Researcher: The target is Toll-like receptor 3 from the rotifer *Rotaria magnacalcarata*, possibly just one domain of it, and the binder is an 87-residue minibinder. Both chains are numbered from their first residue.
Target sequence: MANLWSLSMLYLSNSKLTTLPVAIGKIKSLTCINLDNSTNICSIQSINGLPNLHMLSTLNCGITNILLNLPNICYLDMSNNRLTNLVGIKTLAQIQQIKEFASLRINNNTLADLPSVIYNITALVYLDIRNNLFSKSKLTKIVAEFKVSNPSLIFFY
Starting binder sequence: MDEDVSLEEVAELLSELKRYPPSEKETRRRFERAVRRFRKLFMKYQGKRFEEFEPEDQEELRRIYREFKELGREMRREFREEQRRRS

This is the structural model for those sequences.
Amino acid sequence: MANLWSLSMLYLSNSKLTTLPVAIGKIKSLTCINLDNSTNICSIQSINGLPNLHMLSTLNCGITNILLNLPNICYLDMSNNRLTNLVGIKTLAQIQQIKEFASLRINNNTLADLPSVIYNITALVYLDIRNNLFSKSKLTKIVAEFKVSNPSLIFFY
Amino acid sequence: MDEDVSLEEVAELLSELKRYPPSEKETRRRFERAVRRFRKLFMKYQGKRFEEFEPEDQEELRRIYREFKELGREMRREFREEQRRRS
Repeated sequence: MANLWSLSMLYLSNSKLTTLPVAIGKIKSLTCINLDNSTNICSIQSINGLPNLHMLSTLNCGITNILLNLPNICYLDMSNNRLTNLVGIKTLAQIQQIKEFASLRINNNTLADLPSVIYNITALVYLDIRNNLFSKSKLTKIVAEFKVSNPSLIFFY
Repeated sequence: MDEDVSLEEVAELLSELKRYPPSEKETRRRFERAVRRFRKLFMKYQGKRFEEFEPEDQEELRRIYREFKELGREMRREFREEQRRRS
């Protein structure tokens, strides 16, 4: 049986929880958190600032806004939520400190724009923004920006 | 069998594999090499059908797809083992 307090990996997919306990934010050893399909979770703010977290998946959780500072994050799946913007995700600026393999899945939300810092993240390998609310003219501009800043990006739009 | 694979299919598999970061150095090196090989093909052929690829690149995409599947088994195994060691 996993000892929760010594755990580096927390797997809580399909949880009935409505909020992530504050105690989770005190487990500084955590490197991976999976909350996929925990559709009742309204807040994950307790994990903000976790120093070693490099993988976070919140696929299909119903999250509407988020304020996260995760200094070592390299995989972030927030697909199938209800995000309208990424303003509160300071993690994006920090992704550029990761050498390789940064992956960002934000498909199936209600985004209409991307923060400008995203174009400067040369460590970003994979980005999926499909099924959002970007206008055709906005998408054309986004694609053009990435063609210049990160031409080898595996990019789905 | 010489199946058609799409860049999108291989990219989705790549994305799934990133959920299981490799803990072993050799597995990590193999994954990094496969990702670099795939990015080259993606850059060259994004927006094109598989039939439009050069024959060598068709075969390379098939090899990358198979490599990602094999890596997937190893990376998931390593991930499960790492979870047990920490319990």
How does the starting design sit on the target?

Modeller: On three helices, in the model. Every structure and every binding effect we discuss here is computed, and none has been measured. Helix 1 runs across the middle of the site: the binder's E8 and A11 rest against the target's F156, E12 forms a salt bridge with the target's R105, K18 lies over Y75, F101 and S103, and R19 reaches D36 and D77. Helix 2 supplies F38 and F42, which sit against the target's I154, with F42 also meeting F156, while R39 holds S152. Helix 3 lies at the edge, near the target's M9 and S8. The site is therefore a mixture: greasy and aromatic patches with charged residues between them.

Researcher: Start at the binder's last residue, S87, in the loop after helix 3. Does the mutation S87L reduce how well the binder holds onto the target?

Modeller: No, the predicted hold is essentially unaffected, and the template stays as it is. S87 makes only a slight contact with the target's M1, and L87 finds no lasting contact at all. A greasy side chain probably gains little here because it has no steady partner.

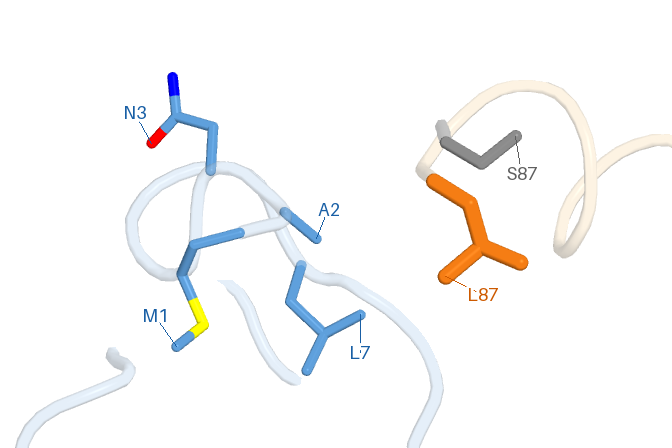
Close-up of S87L, with the old side chain in gray, the new one in orange and the target's M1, A2, N3 and L7 in blue. Dashes in these pictures mark polar contacts in a single prediction; only those that persist from model to model count as bonds in the text.

Researcher: Next, a double variant, R19S/R86K, with one mutation on helix 1 and one on helix 3. Rank it against the template: which binds the target more strongly?

Modeller: The template is predicted to bind more strongly, so it is kept. In it, R19 pairs with the target's D36 and D77, hydrogen-bonds to S57 and Y75 and lies against Y75; R86 contacts S8. The variant's placement is too uncertain to read new contacts from. Serine is short and uncharged, so it cannot replace arginine's salt bridges, which may matter here, but the two mutations are not separated.

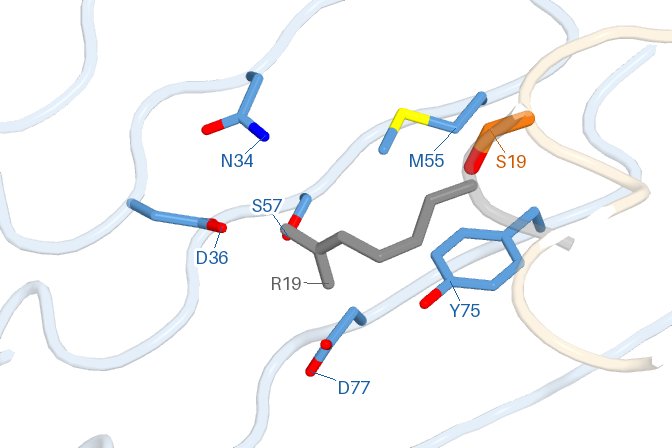
Close-up of R19S, with the target's N34, D36, M55, S57, Y75 and D77.

Researcher: Consider S15N/E32R, on helices 1 and 2. Would this variant be preferred over the template for engaging the target?

Modeller: Yes, it is predicted to bind better, and both mutations are carried forward. S15 hydrogen-bonds to the target's R105 and sits against Y126; N15 keeps Y126 but hydrogen-bonds to S103 instead. E32 lies against F101 with its negative charge near the target's E100, whereas R32 keeps F101 and forms a salt bridge with E100. Turning a repulsion into an attraction is a likely contributor, though the pair was only modelled together. The gain comes despite R19 losing its contacts with S57 and D77 and its hydrogen bond to Y75.

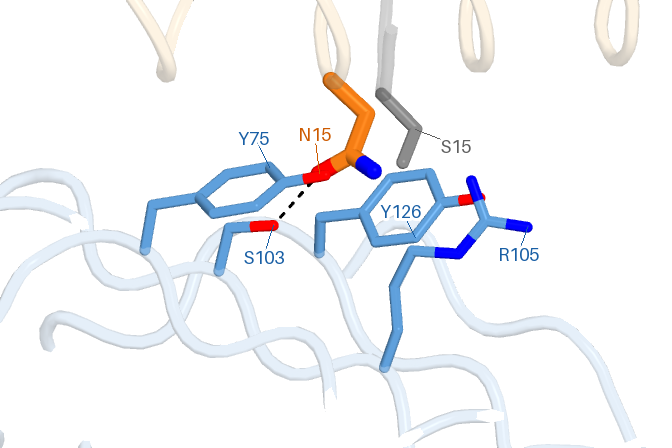
Close-up of S15N, with the target's Y75, S103, R105 and Y126.

Researcher: Now E8D/L14K, both on helix 1. Does this variant outperform the template?

Modeller: No, it is predicted to underperform by a wide margin, and the template is retained. There, E8 forms a salt bridge with the target's R130 and rests on F156, while L14 just grazes I154. The variant has no dependable pose, so its contacts can't be compared. Aspartate keeps the negative charge on a shorter side chain; lysine puts a positive charge beside a greasy residue, which looks like the harsher change. That is an inference, as the two arrive together.

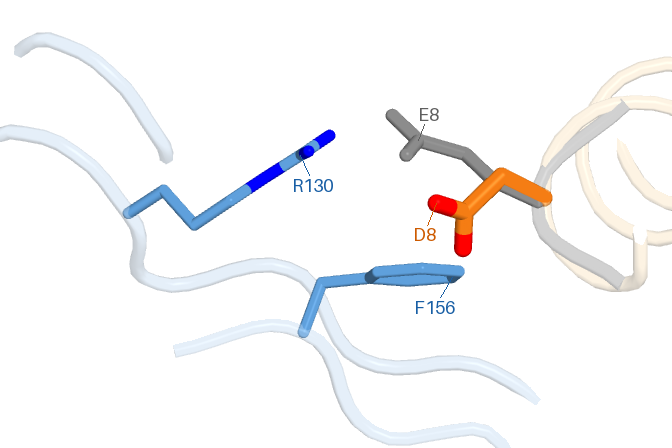
Close-up of E8D, laid onto the earlier design's pose, with the target's R130 and F156.

Researcher: On helix 2, take R32M/R39K. Tell me if that compromises binding.

Modeller: Yes, binding is predicted to be compromised, and the template stands. M32 still lies against the target's F101 but can't form the salt bridge that R32 has with E100. K39 keeps its hydrogen bonds to S152 and its contact with I154, but loses N150 and V125. The binder's F31 picks up F101, which doesn't make up the difference. The lost charge pairing at E100 is a plausible cause, but R39K may share the blame.

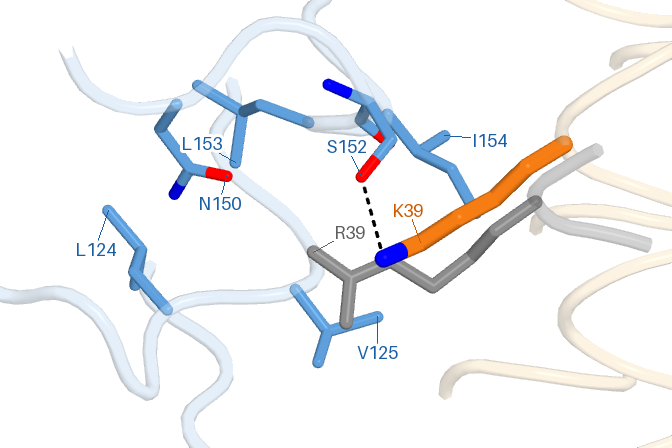
Close-up of R39K, with the target's L124, V125, N150, S152, L153 and I154.

Researcher: Then K18A/Q83S, on helices 1 and 3. Does it reduce the hold on the target?

Modeller: No, the hold is predicted to become firmer, and this variant becomes the template. K18 hydrogen-bonds to the backbone of the target's F101 and lies over F101, A102 and S103. A18 is far smaller and keeps just Y75 and F101. Q83 and S83 both make only slight contact at the edge, around M9. On contacts alone, the gain is unexpected. Perhaps a small nonpolar side chain suits the aromatic surface better than a charged one, but Q83S came along with it.

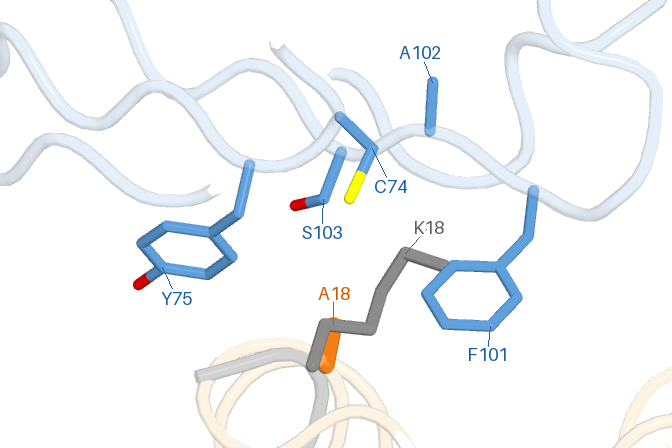
Close-up of K18A, with the target's C74, Y75, F101, A102 and S103.

Researcher: Back to helix 1 with a single mutation, R19Q. Rank it against the template.

Modeller: Neither comes out ahead; they are predicted to be about equivalent, and the template is unchanged. R19 now lies against the target's M55 and Y75, without its earlier salt bridges, and Q19 covers the same two residues. With no charge pairing left to lose, a long polar side chain seems able to do the same job.

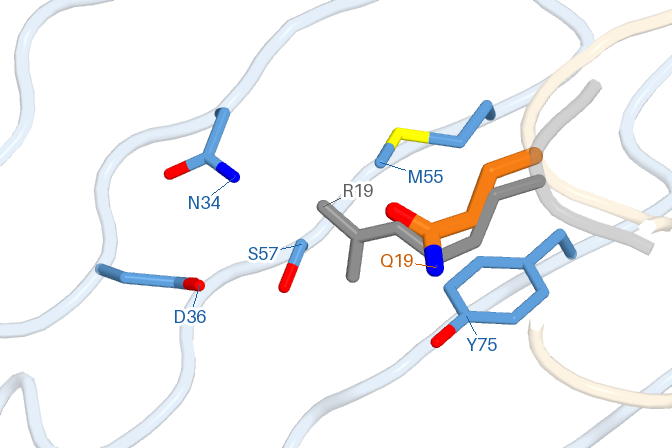
Close-up of R19Q, with the target's N34, D36, M55, S57 and Y75.

Researcher: E8D returns, this time in E8D/R86A. Would that variant be preferred over the template?

Modeller: No; neither is predicted to bind better, and the template carries on. D8 stays against the target's F156 but loses the salt bridge with R130, probably because its side chain is shorter. R86 rests on S8, while A86 has only a faint contact with S6. Since E8D is tolerated here, L14K becomes the stronger suspect in the earlier E8D/L14K variant, though the templates differ.

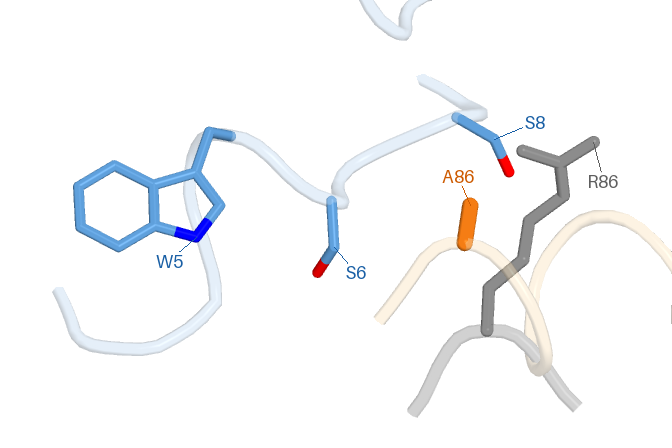
Close-up of R86A, with the target's W5, S6 and S8.

Researcher: What about P21A/V35A, with P21 in the loop after helix 1 and V35 on helix 2? Does it outperform the template?

Modeller: No, it is predicted to underperform, so the template remains. A21 still sits against the target's H54, as P21 does. V35 has a light contact with V125 that the smaller A35 loses, and R39 gives up its hydrogen bond to N150. These are modest changes, and they don't show which mutation is responsible. Losing proline could also affect the loop itself, but the contacts can't confirm that.

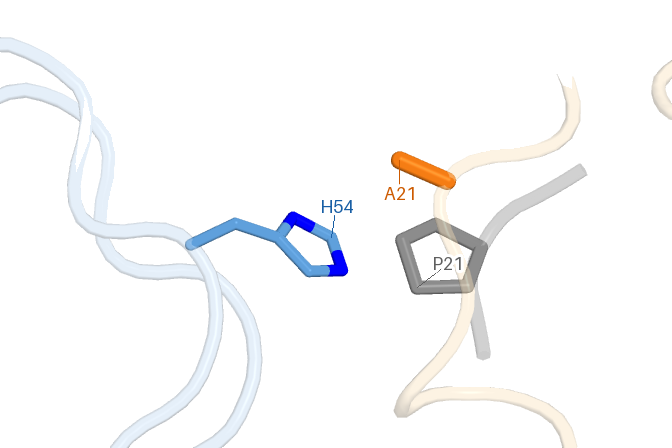
Close-up of P21A, with the target's H54.

Researcher: Q46N/R86K pairs the loop after helix 2 with the end of helix 3. Tell me if it compromises binding.

Modeller: It doesn't; binding is predicted to stay intact, with no gain, and the template is kept. Q46 hydrogen-bonds to the backbone of the target's F155, and the shorter N46 has no steady contact. K86 rests on S8 just as R86 does. The hydrogen bond at 46 therefore appears dispensable, at least in this pairing.

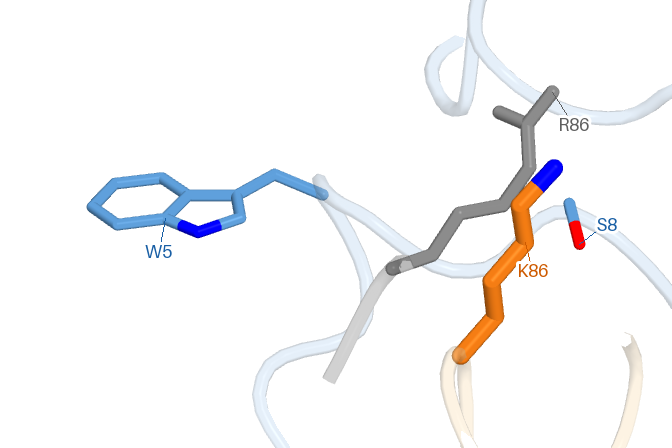
Close-up of R86K, with the target's W5 and S8.

Researcher: The last residue again, now with a charge: S87E. Does it reduce the hold?

Modeller: No, the predicted hold is much the same, and the template stays. S87 has no steady partner, and E87 only brushes the target's S6 and L7. Neither offers a positive charge for glutamate to pair with, which fits the flat result.

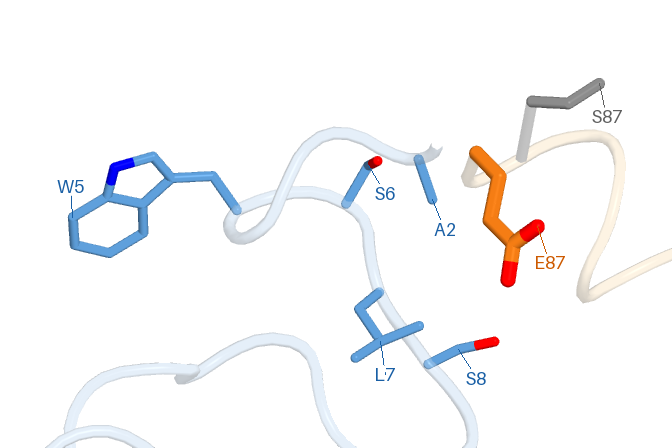
Close-up of S87E, with the target's A2, W5, S6, L7 and S8.

Researcher: N15Y puts a large aromatic side chain in the middle of helix 1. Which binds more strongly, this variant or the template?

Modeller: They are predicted to be about equal, so the template keeps N15. N15 hydrogen-bonds to the target's S103 and lies against R105 and Y126. Y15 touches more: it hydrogen-bonds to Y75 and D77 and lies against Y75, S103, R105 and Y126. The added contacts bring no predicted gain, and they don't explain why. It is a useful warning that a longer contact list need not mean tighter binding.

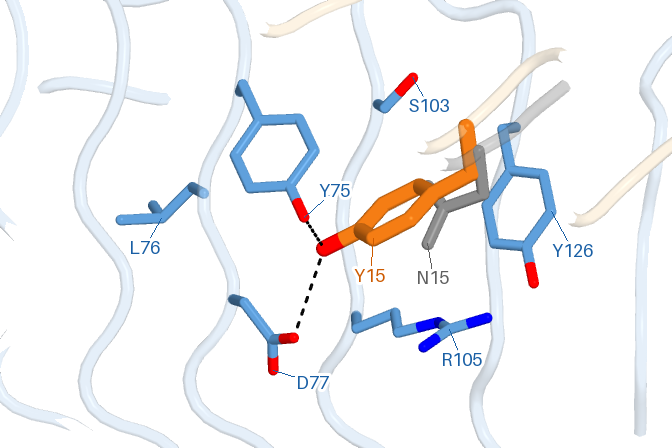
Close-up of N15Y, with the target's Y75, L76, D77, S103, R105 and Y126.

Researcher: Now E8A/E12I, which removes two negative charges from helix 1. Would it be preferred over the template?

Modeller: No, the template is predicted to bind far better, and it stays. E8 pairs with the target's R130 and lies on F156; A8 scarcely reaches F156. E12 pairs with R105 and hydrogen-bonds to Y126; I12 has no steady contact. Losing both salt bridges is the likely reason. Since E8D gives up the R130 bridge without a clear penalty, E12 may matter more, but no variant tests it alone.

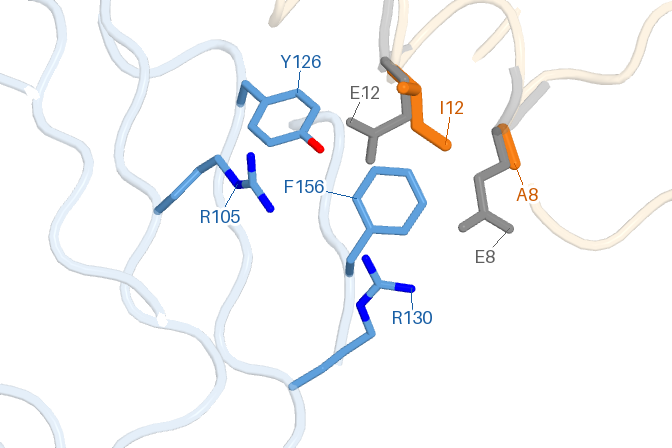
Close-up of E8A/E12I, with the target's R105, Y126, R130 and F156.

Researcher: Position 18 again, with A18L as the only mutation. Does it outperform the template?

Modeller: Yes, it is predicted to outperform by a wide margin, and L18 is carried forward. A18 lies against the target's Y75 and F101. L18 gives up Y75 but covers F101, S103 and V125. A larger greasy side chain probably fills more of this largely nonpolar patch. Elsewhere, R32 gains contact with F101 and N15 loses R105. As a single mutation, A18L accounts for the whole predicted gain.

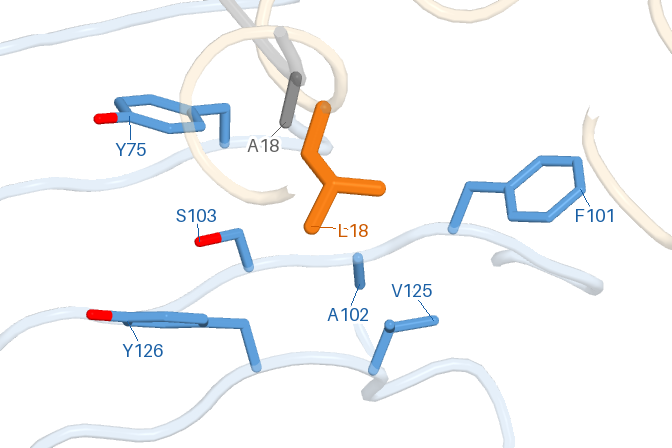
Close-up of A18L, with the target's Y75, F101, A102, S103, V125 and Y126.

Researcher: Finally, R19S/F31Y, on helices 1 and 2. Tell me if it compromises binding.

Modeller: Yes, binding is predicted to be badly compromised, and the template is kept. R19 lies against the target's M55 and Y75 and hydrogen-bonds to Y75; S19 keeps only the contact with Y75. Y31 stays on F101, as F31 does, but L18 loses V125. Serine's short reach is one likely cause, while the hydroxyl added at 31 could also hurt beside a greasy patch. The pair doesn't settle it.

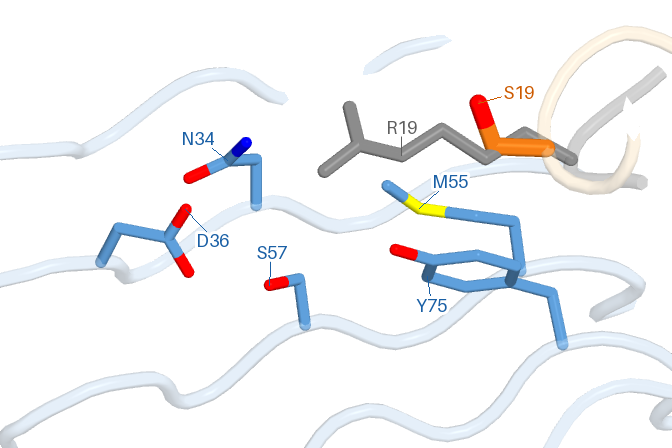
Close-up of R19S, with the target's N34, D36, M55, S57 and Y75.

Researcher: Which design comes out best overall, and how does it differ from the start?

Modeller: The template with L18. It carries S15N, K18L, E32R and Q83S, and is predicted to bind far better than the starting design, with a confidently modelled interface.
Final binder sequence: MDEDVSLEEVAELLNELLRYPPSEKETRRRFRRAVRRFRKLFMKYQGKRFEEFEPEDQEELRRIYREFKELGREMRREFREESRRRS

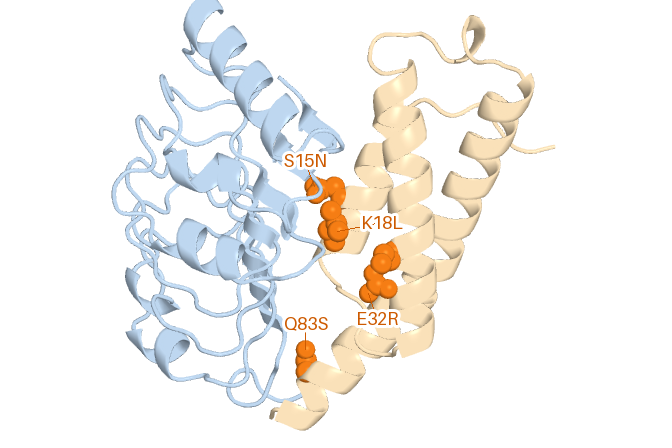
The whole final complex, with the target in pale blue, the binder in pale orange and the side chains that differ from the start as orange spheres.

Researcher: So what does this target want from a binder?

Modeller: The predictions favor a greasy centre framed by matched charges. The clearest lesson is at binder position 18, facing the target's F101, S103 and V125: leucine is strongly favored over alanine. Lysine also looks poorer there, though it was replaced alongside Q83S.

Around that centre, position 32 appears to want a positive charge for the target's E100, and positions 8 and 12 negative charges for R130 and R105. Aspartate seems tolerable at 8, but removing both acids together is predicted to be very costly. Position 19 favors a long polar side chain, arginine or glutamine, over M55 and Y75; serine appears in two losing pairs, never alone. At 15, asparagine and tyrosine look equivalent.

On helix 2, F38 and F42 cover I154, with F42 also on F156, and R39 holds S152. Keeping them is sensible, although no variant tests either phenylalanine, and R39K was tried only alongside R32M. Lysine at 14, near I154, is best avoided, as is trimming P21 and V35 together. Positions 86 and 87, at the edge, tolerate change and offer little predicted gain, so effort is better spent at the centre.